# A Nanobody Against a LysR-Family Regulator: Design Notebook

## The surface and the starting point

The surface to be covered is a shallow, mostly helical face with a greasy middle of alanine, valine and leucine. Acidic side chains line one side of it, and an arginine stands close to the greasy patch. It belongs to a regulatory helix-turn-helix protein of the LysR family, from Gammaproteobacteria; such proteins typically use this kind of domain to bind DNA. The binder is a nanobody, a single antibody domain that reaches its target mainly through three loops, CDR1, CDR2 and CDR3. Every structure and every outcome below is computed, not measured, so statements about binding are predictions rather than experimental findings.

Target sequence: MQSSTFGQLNIFHAIVAAGSIIGASRLLGIASPSISQALKLLEQHIGLPLFQRSTRKMTLTEAGQRLYDDTKYLVSSLDYALEGVKALKEQPPVRCG

Starting design: QVQLQESGGGLVQPGGSLRLSCAASGLISRFVIMSWYRQAPGKERELVATTGYYGTNAQYADSVKGRFTISRDNAKNTVSLQMNSLKPEDTAVYYCNLEQFVPGRSTNYWGQGTQVTVSS

In silico complex, binder last:
């Protein structure tokens, strides 16, 4: 598990997409306790809860909604950039001459 | 829309090995689950192996555990299934599945399938 804010944000976004910790676990292939811990660390870093505790569904708080809206295109762009660099592994080397 | 193309099927003797590959193309969102299913004649389609975005915590049907290995390459949007110690009961059409998540729902896409035949 990445302990970085990017890793924690990725897990946060997966929870939102899947609608549950179990769904995010299935989506990411990461054990549910690790997902819960990453979310906890992100909330500690932010200083606010990101999901409401009152329901079985993962419902965003005001802070959670703002974080989601403000970061969804940012995390997608970073992920796209990383995948683009990794794609170079499959291309023939560029030759000078 | 997402398109899936399986490859790697064929005829193999019992005890042999095959490696299936599935390439995904089109508008693929960030969060997808990729899986292999199979359907033998006269039987319902069954899940064989599934893995999430990072390729960890893979899940397998009991009948293939220890013999099949699913792996995923996010850079190429591909998923592979290494099939070892093949048995006649593994004979089926193997289908790639991609489940794409958006908040509140998911959408499933299927490939055309690739035939695997295990016979002497």
């Amino acid at each position: 598990m990445q302990s970085s804010t990017f890793g924690q944000l990725n897990i946060f976004h997966a929870i939102v997409a899947a609608g549950s910790i179990i769904g995010a676990s299935r989506l990411l292939g990461i054990a549910s306790p690790s997902i819960s811990q990453a979310l906890k660390l992100l909330e500690q870093h932010i200083g606010l809860p990101l999901f409401q505790r009152s329901t079985r569904k993962m419902t965003l708080t005001e802070a959670g909604q703002r974080l989601y809206d403000d970061t969804k295109y940012l995390v997608s762009s970073l992920d796209y950039a990383l995948e683009g660099v990794k794609a170079l592994k499959e291309q023939p080397p560029v030759r000078c001459g | 829309q997402v398109q899936l193309q399986e490859s790697g099927g064929g005829l193999v003797q019992p005890g042999g090995s095959l490696r299936l590959s599935c390439a995904a193309s089109g508008l693929i969102s960030r969060f997808v689950i990729m899986s292999w299913y199979r359907q033998a004649p006269g039987k319902e389609r069954e899940l064989v192996a599934t893995t999430g975005y990072y390729g960890t915590n893979a899940q397998y049907a009991d009948s293939v555990k220890g013999r099949f290995t699913i792996s995923r390459d996010n850079a190429k949007n591909t998923v592979s299934l290494q099939m070892n110690s093949l048995k006649p009961e593994d004979t089926a059409v193997y289908y790639c599945n991609l489940e794409q998540f958006v908040p509140g729902r998911s959408t499933n896409y299927w490939g055309q399938g690739t035939q695997v035949t295990v016979s002497s």

Residues are numbered sequentially along each chain, so the nanobody numbers do not follow an antibody scheme.

In the starting model, CDR1 places the binder's Arg30 beside target residues Asn10 and Asp79, Phe31 over His13, Ala14, Ala17 and Leu27, and Ile33 against Arg26 and Leu27. From CDR2, Tyr53 hydrogen-bonds to Asp79, Tyr54 covers Leu28, and Asn57 lies on Gly29. From CDR3, Glu99 forms a salt bridge with the target's Arg26, Phe101 rests on Ala17, Ala18 and Leu27, and Pro103 touches Val16. This is the first incumbent.

## 1. Tyr53Arg/Phe101Tyr

This design changes one residue in CDR2 and one in CDR3, and it outperforms the incumbent in silico. Tyr53 had a hydrogen bond to the target's Asp79; Arg53 replaces it with a salt bridge and keeps the backbone hydrogen bond with Leu27. Tyr101 still covers Ala17, Ala18 and Leu27, as Phe101 did, and adds a hydrogen bond to Arg26. A positive charge facing Asp79 probably helps, but the two replacements came together and their shares cannot be separated here. Both are carried forward.

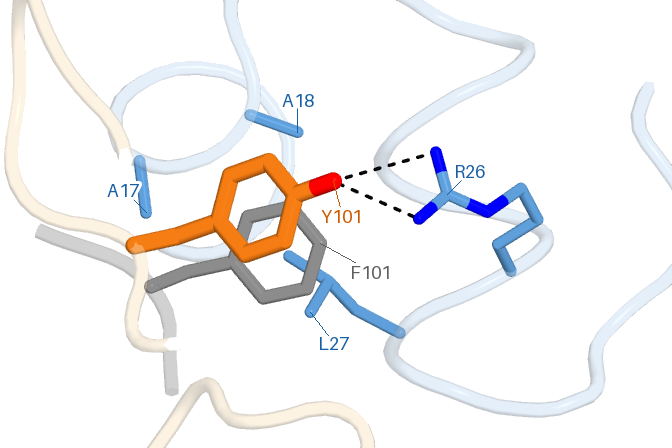
Close-up of Phe101Tyr with target residues Ala17, Ala18, Arg26 and Leu27; the old side chain is gray, the new one orange and the target's residues blue. In every panel, a dashed line is a polar contact in that particular model; some don't hold up in repeat predictions, and the text doesn't count them.

## 2. Arg30Leu

Replacing Arg30, in CDR1, with leucine is strongly disfavored by the calculation. In the incumbent, Arg30 hydrogen-bonds to the target's Asn10 and lies against Asp79. The model cannot place Leu30 on the target with any confidence, so its contacts cannot be compared. A likely reason is that leucine brings neither charge nor hydrogen-bonding ability to a polar, acidic spot. The incumbent stays.

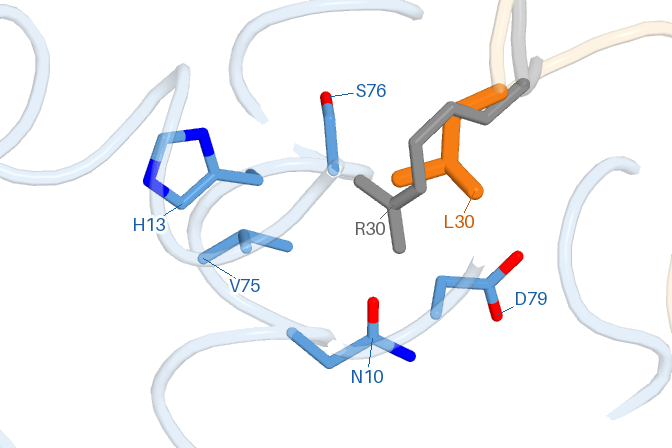
Close-up of Arg30Leu with target residues Asn10, His13, Val75, Ser76 and Asp79.

## 3. Phe31Asp/Tyr54Trp

Here an aspartate enters CDR1 and a tryptophan enters CDR2. The pair ranks far lower than the incumbent. Phe31 had covered His13, Ala14, Ala17 and Leu27 of the target, while Tyr54 had hydrogen-bonded to Asn10 and packed against Leu28. Neither new side chain is placed reliably in the model. A charged aspartate is a poor match for the largely nonpolar patch under Phe31, which may account for much of the loss, though this design alone cannot clear or blame the tryptophan. Neither replacement is kept.

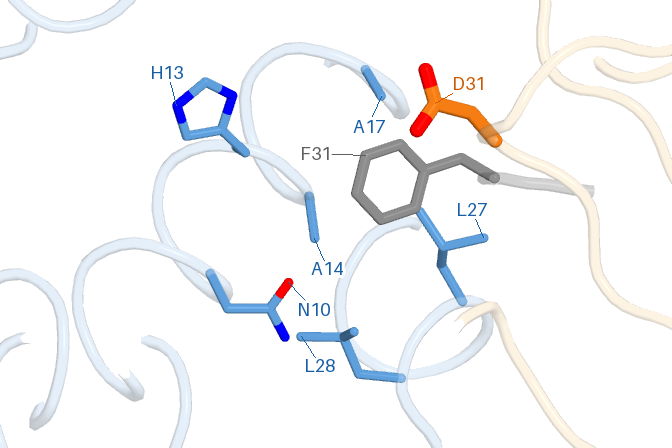
Close-up of Phe31Asp with target residues Asn10, His13, Ala14, Ala17, Leu27 and Leu28.

## 4. Asn57Gln

Asn57 sits in CDR2 near the target's Gly29, and glutamine is the same kind of side chain, one carbon longer. The calculation puts this design level with the incumbent. The asparagine side chain hydrogen-bonds to the backbone of Arg26 and touches Gly29. Gln57 loses that hydrogen bond but spreads over Gly29, Ile30 and Ala31. The wider contact may offset the lost bond. With no gain to bank, the incumbent keeps Asn57.

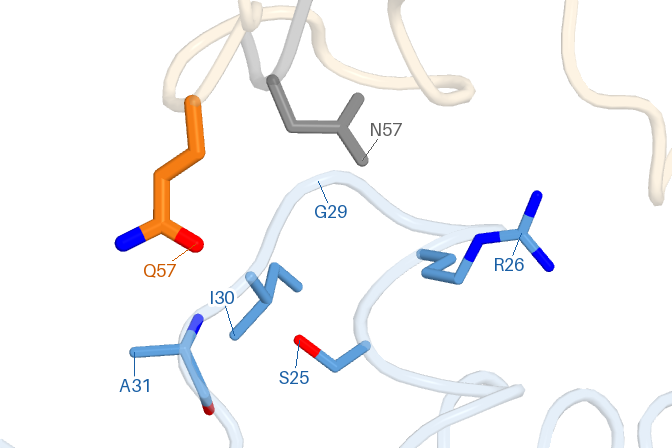
Close-up of Asn57Gln with target residues Ser25, Arg26, Gly29, Ile30 and Ala31.

## 5. Pro103Gly

This replacement in CDR3 trades a rigid residue for the smallest one, and the result ranks higher than the incumbent. Pro103 had packed on Val16 and Ala17 of the target; Gly103 only grazes them. Elsewhere, the binder's Gly104 gains a backbone hydrogen bond with Ala17, and its framework residue Asn74 gains a hydrogen bond to Glu83. Glycine is more flexible than proline, so the loop may settle more easily against the helix. Gly103 joins the incumbent.

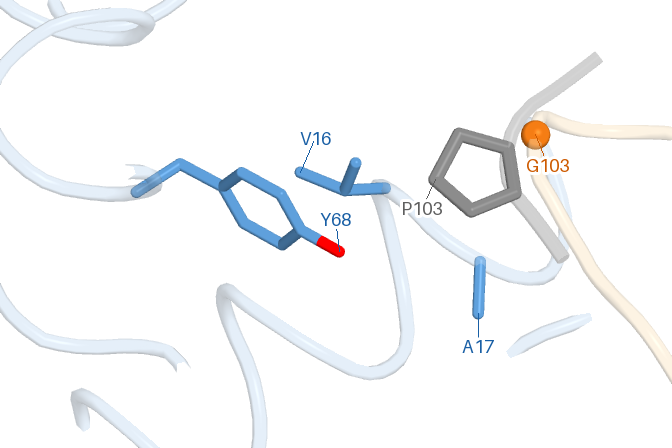
Close-up of Pro103Gly with target residues Val16, Ala17 and Tyr68.

## 6. Val102Glu

At the next position back in CDR3, a nonpolar valine becomes a negatively charged glutamate. The calculation favors the change. Yet Val102 made only marginal contact with the target's Ala17, and Glu102 does no more. The one other difference is a small loss, as the binder's Phe31 no longer packs on Leu28. The contacts do not explain the gain. Glu102 is carried forward all the same.

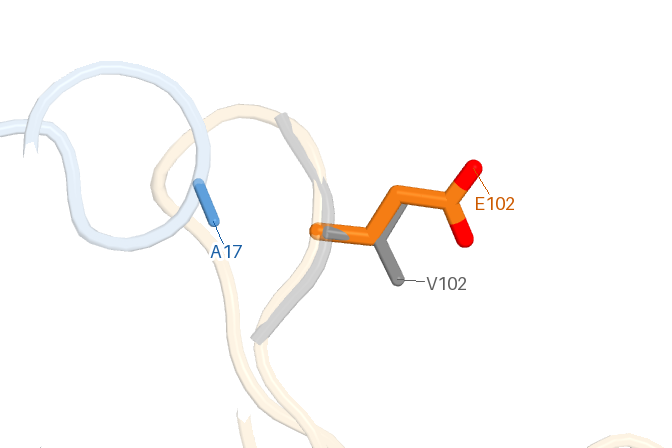
Close-up of Val102Glu with target residue Ala17.

## 7. Phe31Ser

CDR1 position 31 is revisited, this time with a small polar serine and no second replacement. The design underperforms the incumbent in silico by a large margin. Phe31 spans His13, Ala14, Ala17 and Leu27 on the target, whereas Ser31 keeps only Leu27. Two contacts with Glu83, from the binder's Tyr54 and Asn74, disappear as well. Serine is probably too small and too polar to cover this patch. Phe31 remains.

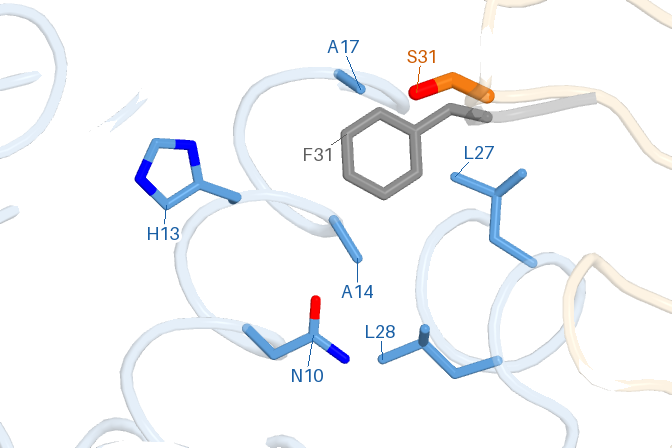
Close-up of Phe31Ser with target residues Asn10, His13, Ala14, Ala17, Leu27 and Leu28.

## 8. Tyr101Asn

Asparagine replaces the CDR3 tyrosine, and the design ranks lower than the incumbent. Tyr101 had packed on the target's Ala17, Ala18 and Leu27 and hydrogen-bonded to Arg26; Asn101 retains only the Leu27 contact. Some contacts shift elsewhere: Phe31 regains Leu28, but Arg53 loses its backbone hydrogen bond with Leu27. The likeliest cause is the missing aromatic ring, since asparagine is small and polar where the target is mostly nonpolar. The incumbent stands.

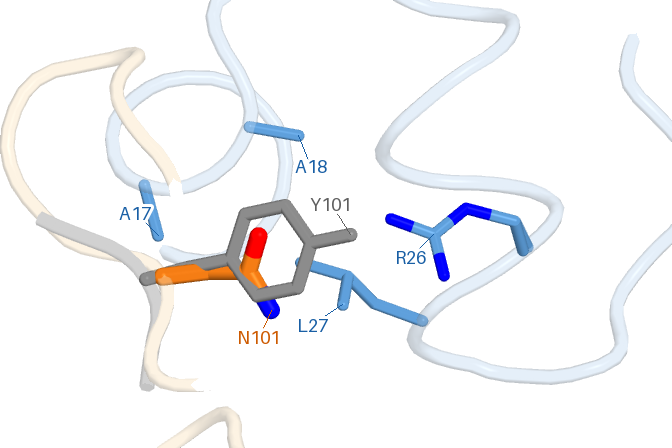
Close-up of Tyr101Asn with target residues Ala17, Ala18, Arg26 and Leu27.

## 9. Ile33Tyr

Ile33, in CDR1, gives way to tyrosine, and the calculation disfavors the result heavily. The isoleucine had packed on Arg26 and Leu27 of the target. The model finds no trustworthy placement for Tyr33, so there are no new contacts to weigh. Tyrosine is bulkier and carries a polar hydroxyl, and this spot may not have room for it. Ile33 is retained.

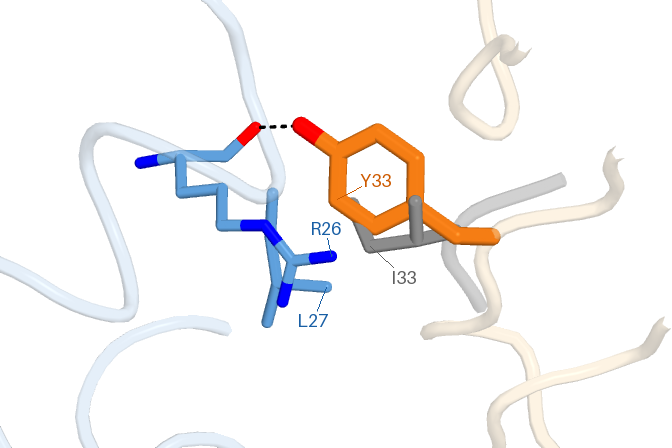
Close-up of Ile33Tyr with target residues Arg26 and Leu27.

## 10. Tyr101Trp/Gly104Asn

Two CDR3 residues change together, one to a larger aromatic and one from glycine to asparagine. This design ranks below the incumbent. Trp101 still covers the target's Ala18 and Leu27 but gives up Ala17 and the hydrogen bond to Arg26. Asn104 keeps the backbone hydrogen bond with Ala17. Farther off, Tyr54 loses its contacts with Asp79 and Glu83, and Asn74 its bond to Glu83. Added bulk in the loop may disturb the fit, but which replacement does the harm is unresolved. Neither is adopted.

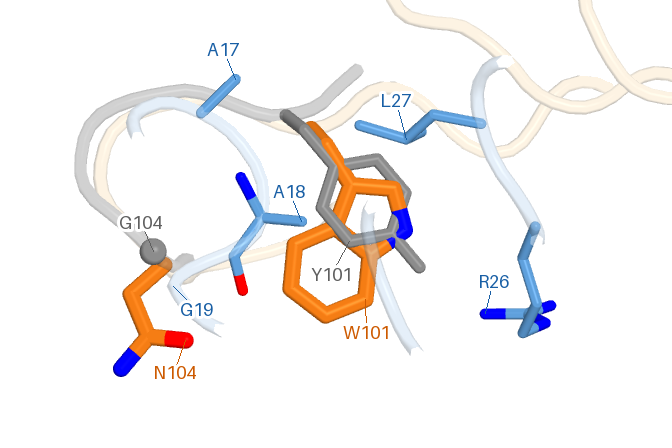
Close-up of Tyr101Trp and Gly104Asn with target residues Ala17, Ala18, Gly19, Arg26 and Leu27.

## 11. Tyr54Ile/Gly103Arg

An isoleucine enters CDR2 and an arginine enters CDR3; together they underperform the incumbent in silico. Tyr54 had hydrogen-bonded to Asn10 and Asp79 of the target and packed on Leu28 and Glu83. Ile54 keeps Leu28 and adds a backbone hydrogen bond there, but loses the rest. Arg103 packs on Val16 and gains a backbone hydrogen bond with Ala17, while the binder's Arg53 picks up a salt bridge with Glu83. These gains do not rescue the design. Isoleucine's inability to hydrogen-bond through its side chain is a plausible cause, though the pairing leaves doubt. The incumbent is unchanged.

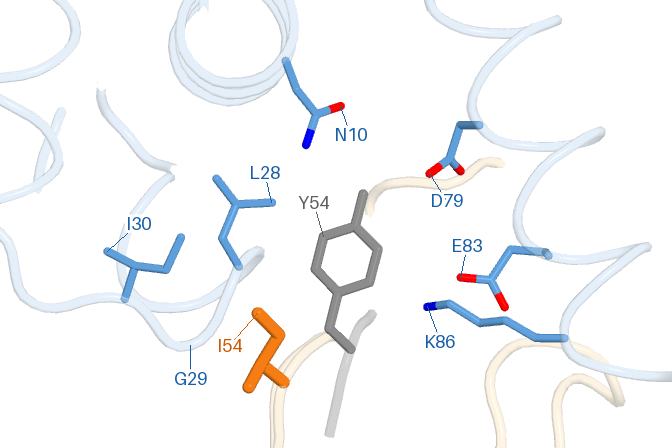
Close-up of Tyr54Ile with target residues Asn10, Leu28, Gly29, Ile30, Asp79, Glu83 and Lys86.

## 12. Tyr101Phe

This replacement removes only the hydroxyl from the CDR3 tyrosine, and the design ranks about even with the incumbent. Phe101 keeps all the packing on the target's Ala17, Ala18 and Leu27 and loses just the hydrogen bond to Arg26. The ring therefore seems to matter more here than the hydroxyl. That also hints that Tyr53Arg supplied much of the gain in the first design, although the surrounding sequence has changed since. Tyr101 stays in the incumbent.

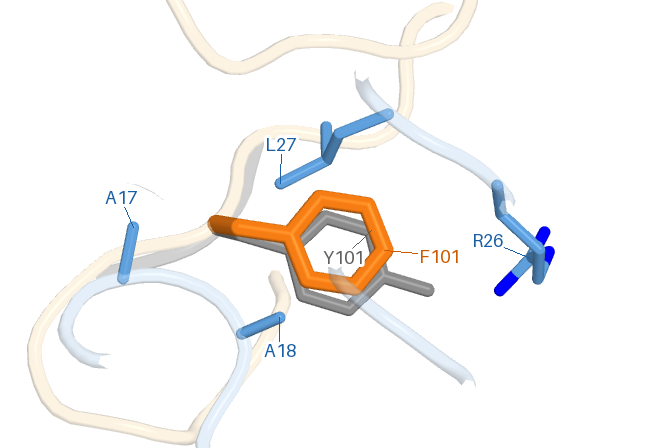
Close-up of Tyr101Phe with target residues Ala17, Ala18, Arg26 and Leu27.

## 13. Gly104Ser

Gly104, in CDR3, gains a small side chain as serine, and the design ranks far lower than the incumbent. The glycine's backbone hydrogen bond with the target's Ala17 is gone, leaving Ser104 with only a fleeting touch there. Tyr54 also loses its hydrogen bond to Asp79 and its contact with Glu83. Even a small side chain may take up space that the loop needs to approach the helix. Gly104 is kept.

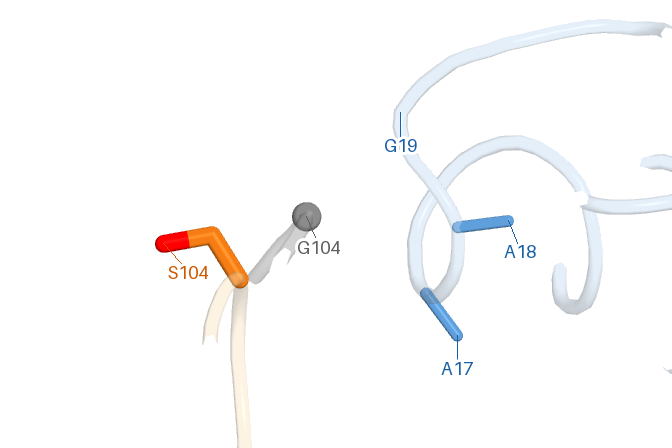
Close-up of Gly104Ser with target residues Ala17, Ala18 and Gly19.

## 14. Gln100Glu

In CDR3, a neutral glutamine becomes a negatively charged glutamate of nearly the same size. The calculation favors it over the incumbent. Neither Gln100 nor Glu100 holds a steady contact with the target. The only recorded difference is nearby, where the binder's Gly104 adds a backbone hydrogen bond with Val16. That is thin evidence, and the contacts leave the improvement largely unexplained. Glu100 is carried forward.

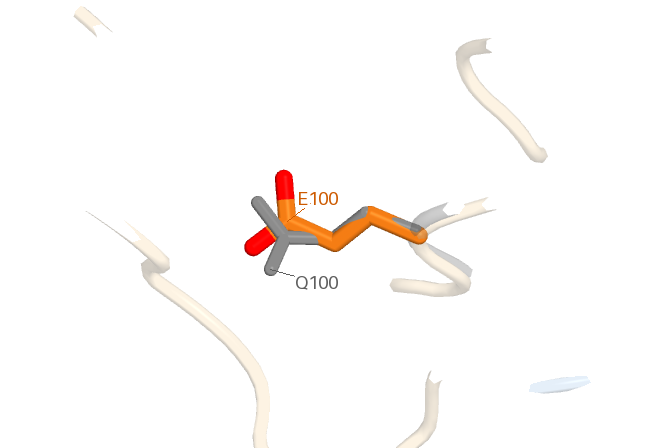
Close-up of Gln100Glu, with no target residue close enough to be drawn.

## 15. Asn57Val

Valine takes the place of the CDR2 asparagine, and the design ranks lower than the incumbent. Asn57 had used its side chain to hydrogen-bond to the backbone of the target's Arg26 while touching Gly29. Val57 holds no steady contact at all. Valine cannot make the hydrogen bond, and unlike the longer glutamine tried earlier it does not make up for it with packing, which probably explains the drop. Asn57 remains.

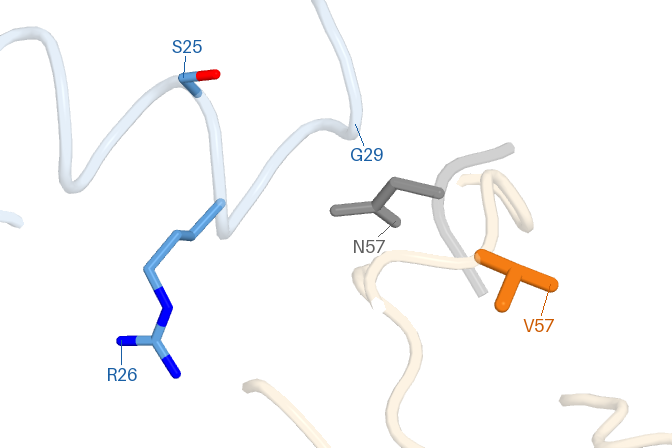
Close-up of Asn57Val with target residues Ser25, Arg26 and Gly29.

## 16. Arg30Trp/Tyr54Gln

This design puts tryptophan in CDR1 and glutamine in CDR2, and it falls far below the incumbent in the calculation. Trp30 still packs on the target's Ser76, Asp79 and Tyr80, but Arg30's salt bridge with Asp79 and hydrogen bond to Asn10 are lost. Gln54 merely brushes Leu28, where Tyr54 had also reached Asn10, Asp79 and Glu83. Losing the positive charge beside Asp79 is a likely contributor; how much the glutamine adds is unclear. Both replacements are dropped.

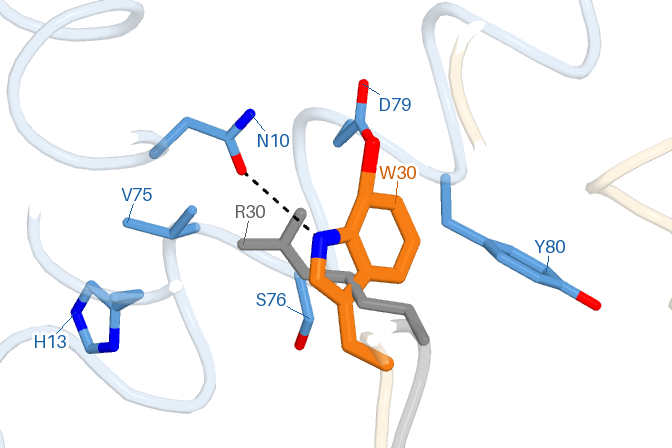
Close-up of Arg30Trp with target residues Asn10, His13, Val75, Ser76, Asp79 and Tyr80.

## The final design

The overall best is the incumbent left by Gln100Glu. It differs from the starting design by Tyr53Arg, Gln100Glu, Phe101Tyr, Val102Glu and Pro103Gly, and it ranks far higher in silico, with a confidently modelled interface.

Final design: QVQLQESGGGLVQPGGSLRLSCAASGLISRFVIMSWYRQAPGKERELVATTGRYGTNAQYADSVKGRFTISRDNAKNTVSLQMNSLKPEDTAVYYCNLEEYEGGRSTNYWGQGTQVTVSS

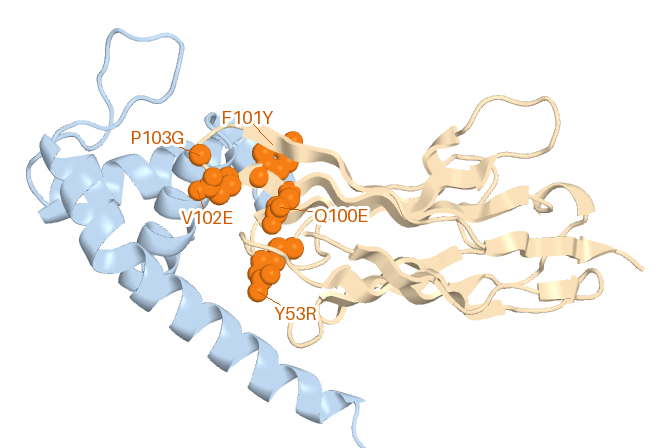
The whole final complex, with the target pale blue, the binder pale orange and the side chains that differ from the start shown as orange spheres.

## What this target wants from a binder

The predictions favor positive charge facing the target's Asp79. Arg30 is the better supported case, since leucine alone fails badly there and tryptophan, tested alongside another change, does too. Arg53 also forms a salt bridge with Asp79, but it arrived together with Phe101Tyr.

The nonpolar patch favors large, greasy side chains. Position 31 wants phenylalanine: serine alone loses heavily, and aspartate does so in a pair. Position 33 favors isoleucine over tyrosine, the only alternative tried. Position 101 wants an aromatic ring over Ala17, Ala18 and Leu27; tyrosine and phenylalanine rank alike, asparagine is worse, and tryptophan remains unresolved.

Position 54 appears to suit tyrosine, which combines packing with hydrogen bonds, but each alternative there was tested with a second replacement. Position 57 favors a side-chain amide, with asparagine and glutamine about equal and valine worse. Glu99 was never varied, and its salt bridge with the target's Arg26 is a sensible one to keep.

In CDR3, glycine is favored over proline at 103, and at 104 it is strongly favored over serine. Glutamate is favored at 100 and 102, for reasons the contacts do not show.

What to avoid, on these predictions, is removing the charge at 30, placing small or polar side chains over the nonpolar patch, and adding a side chain at 104.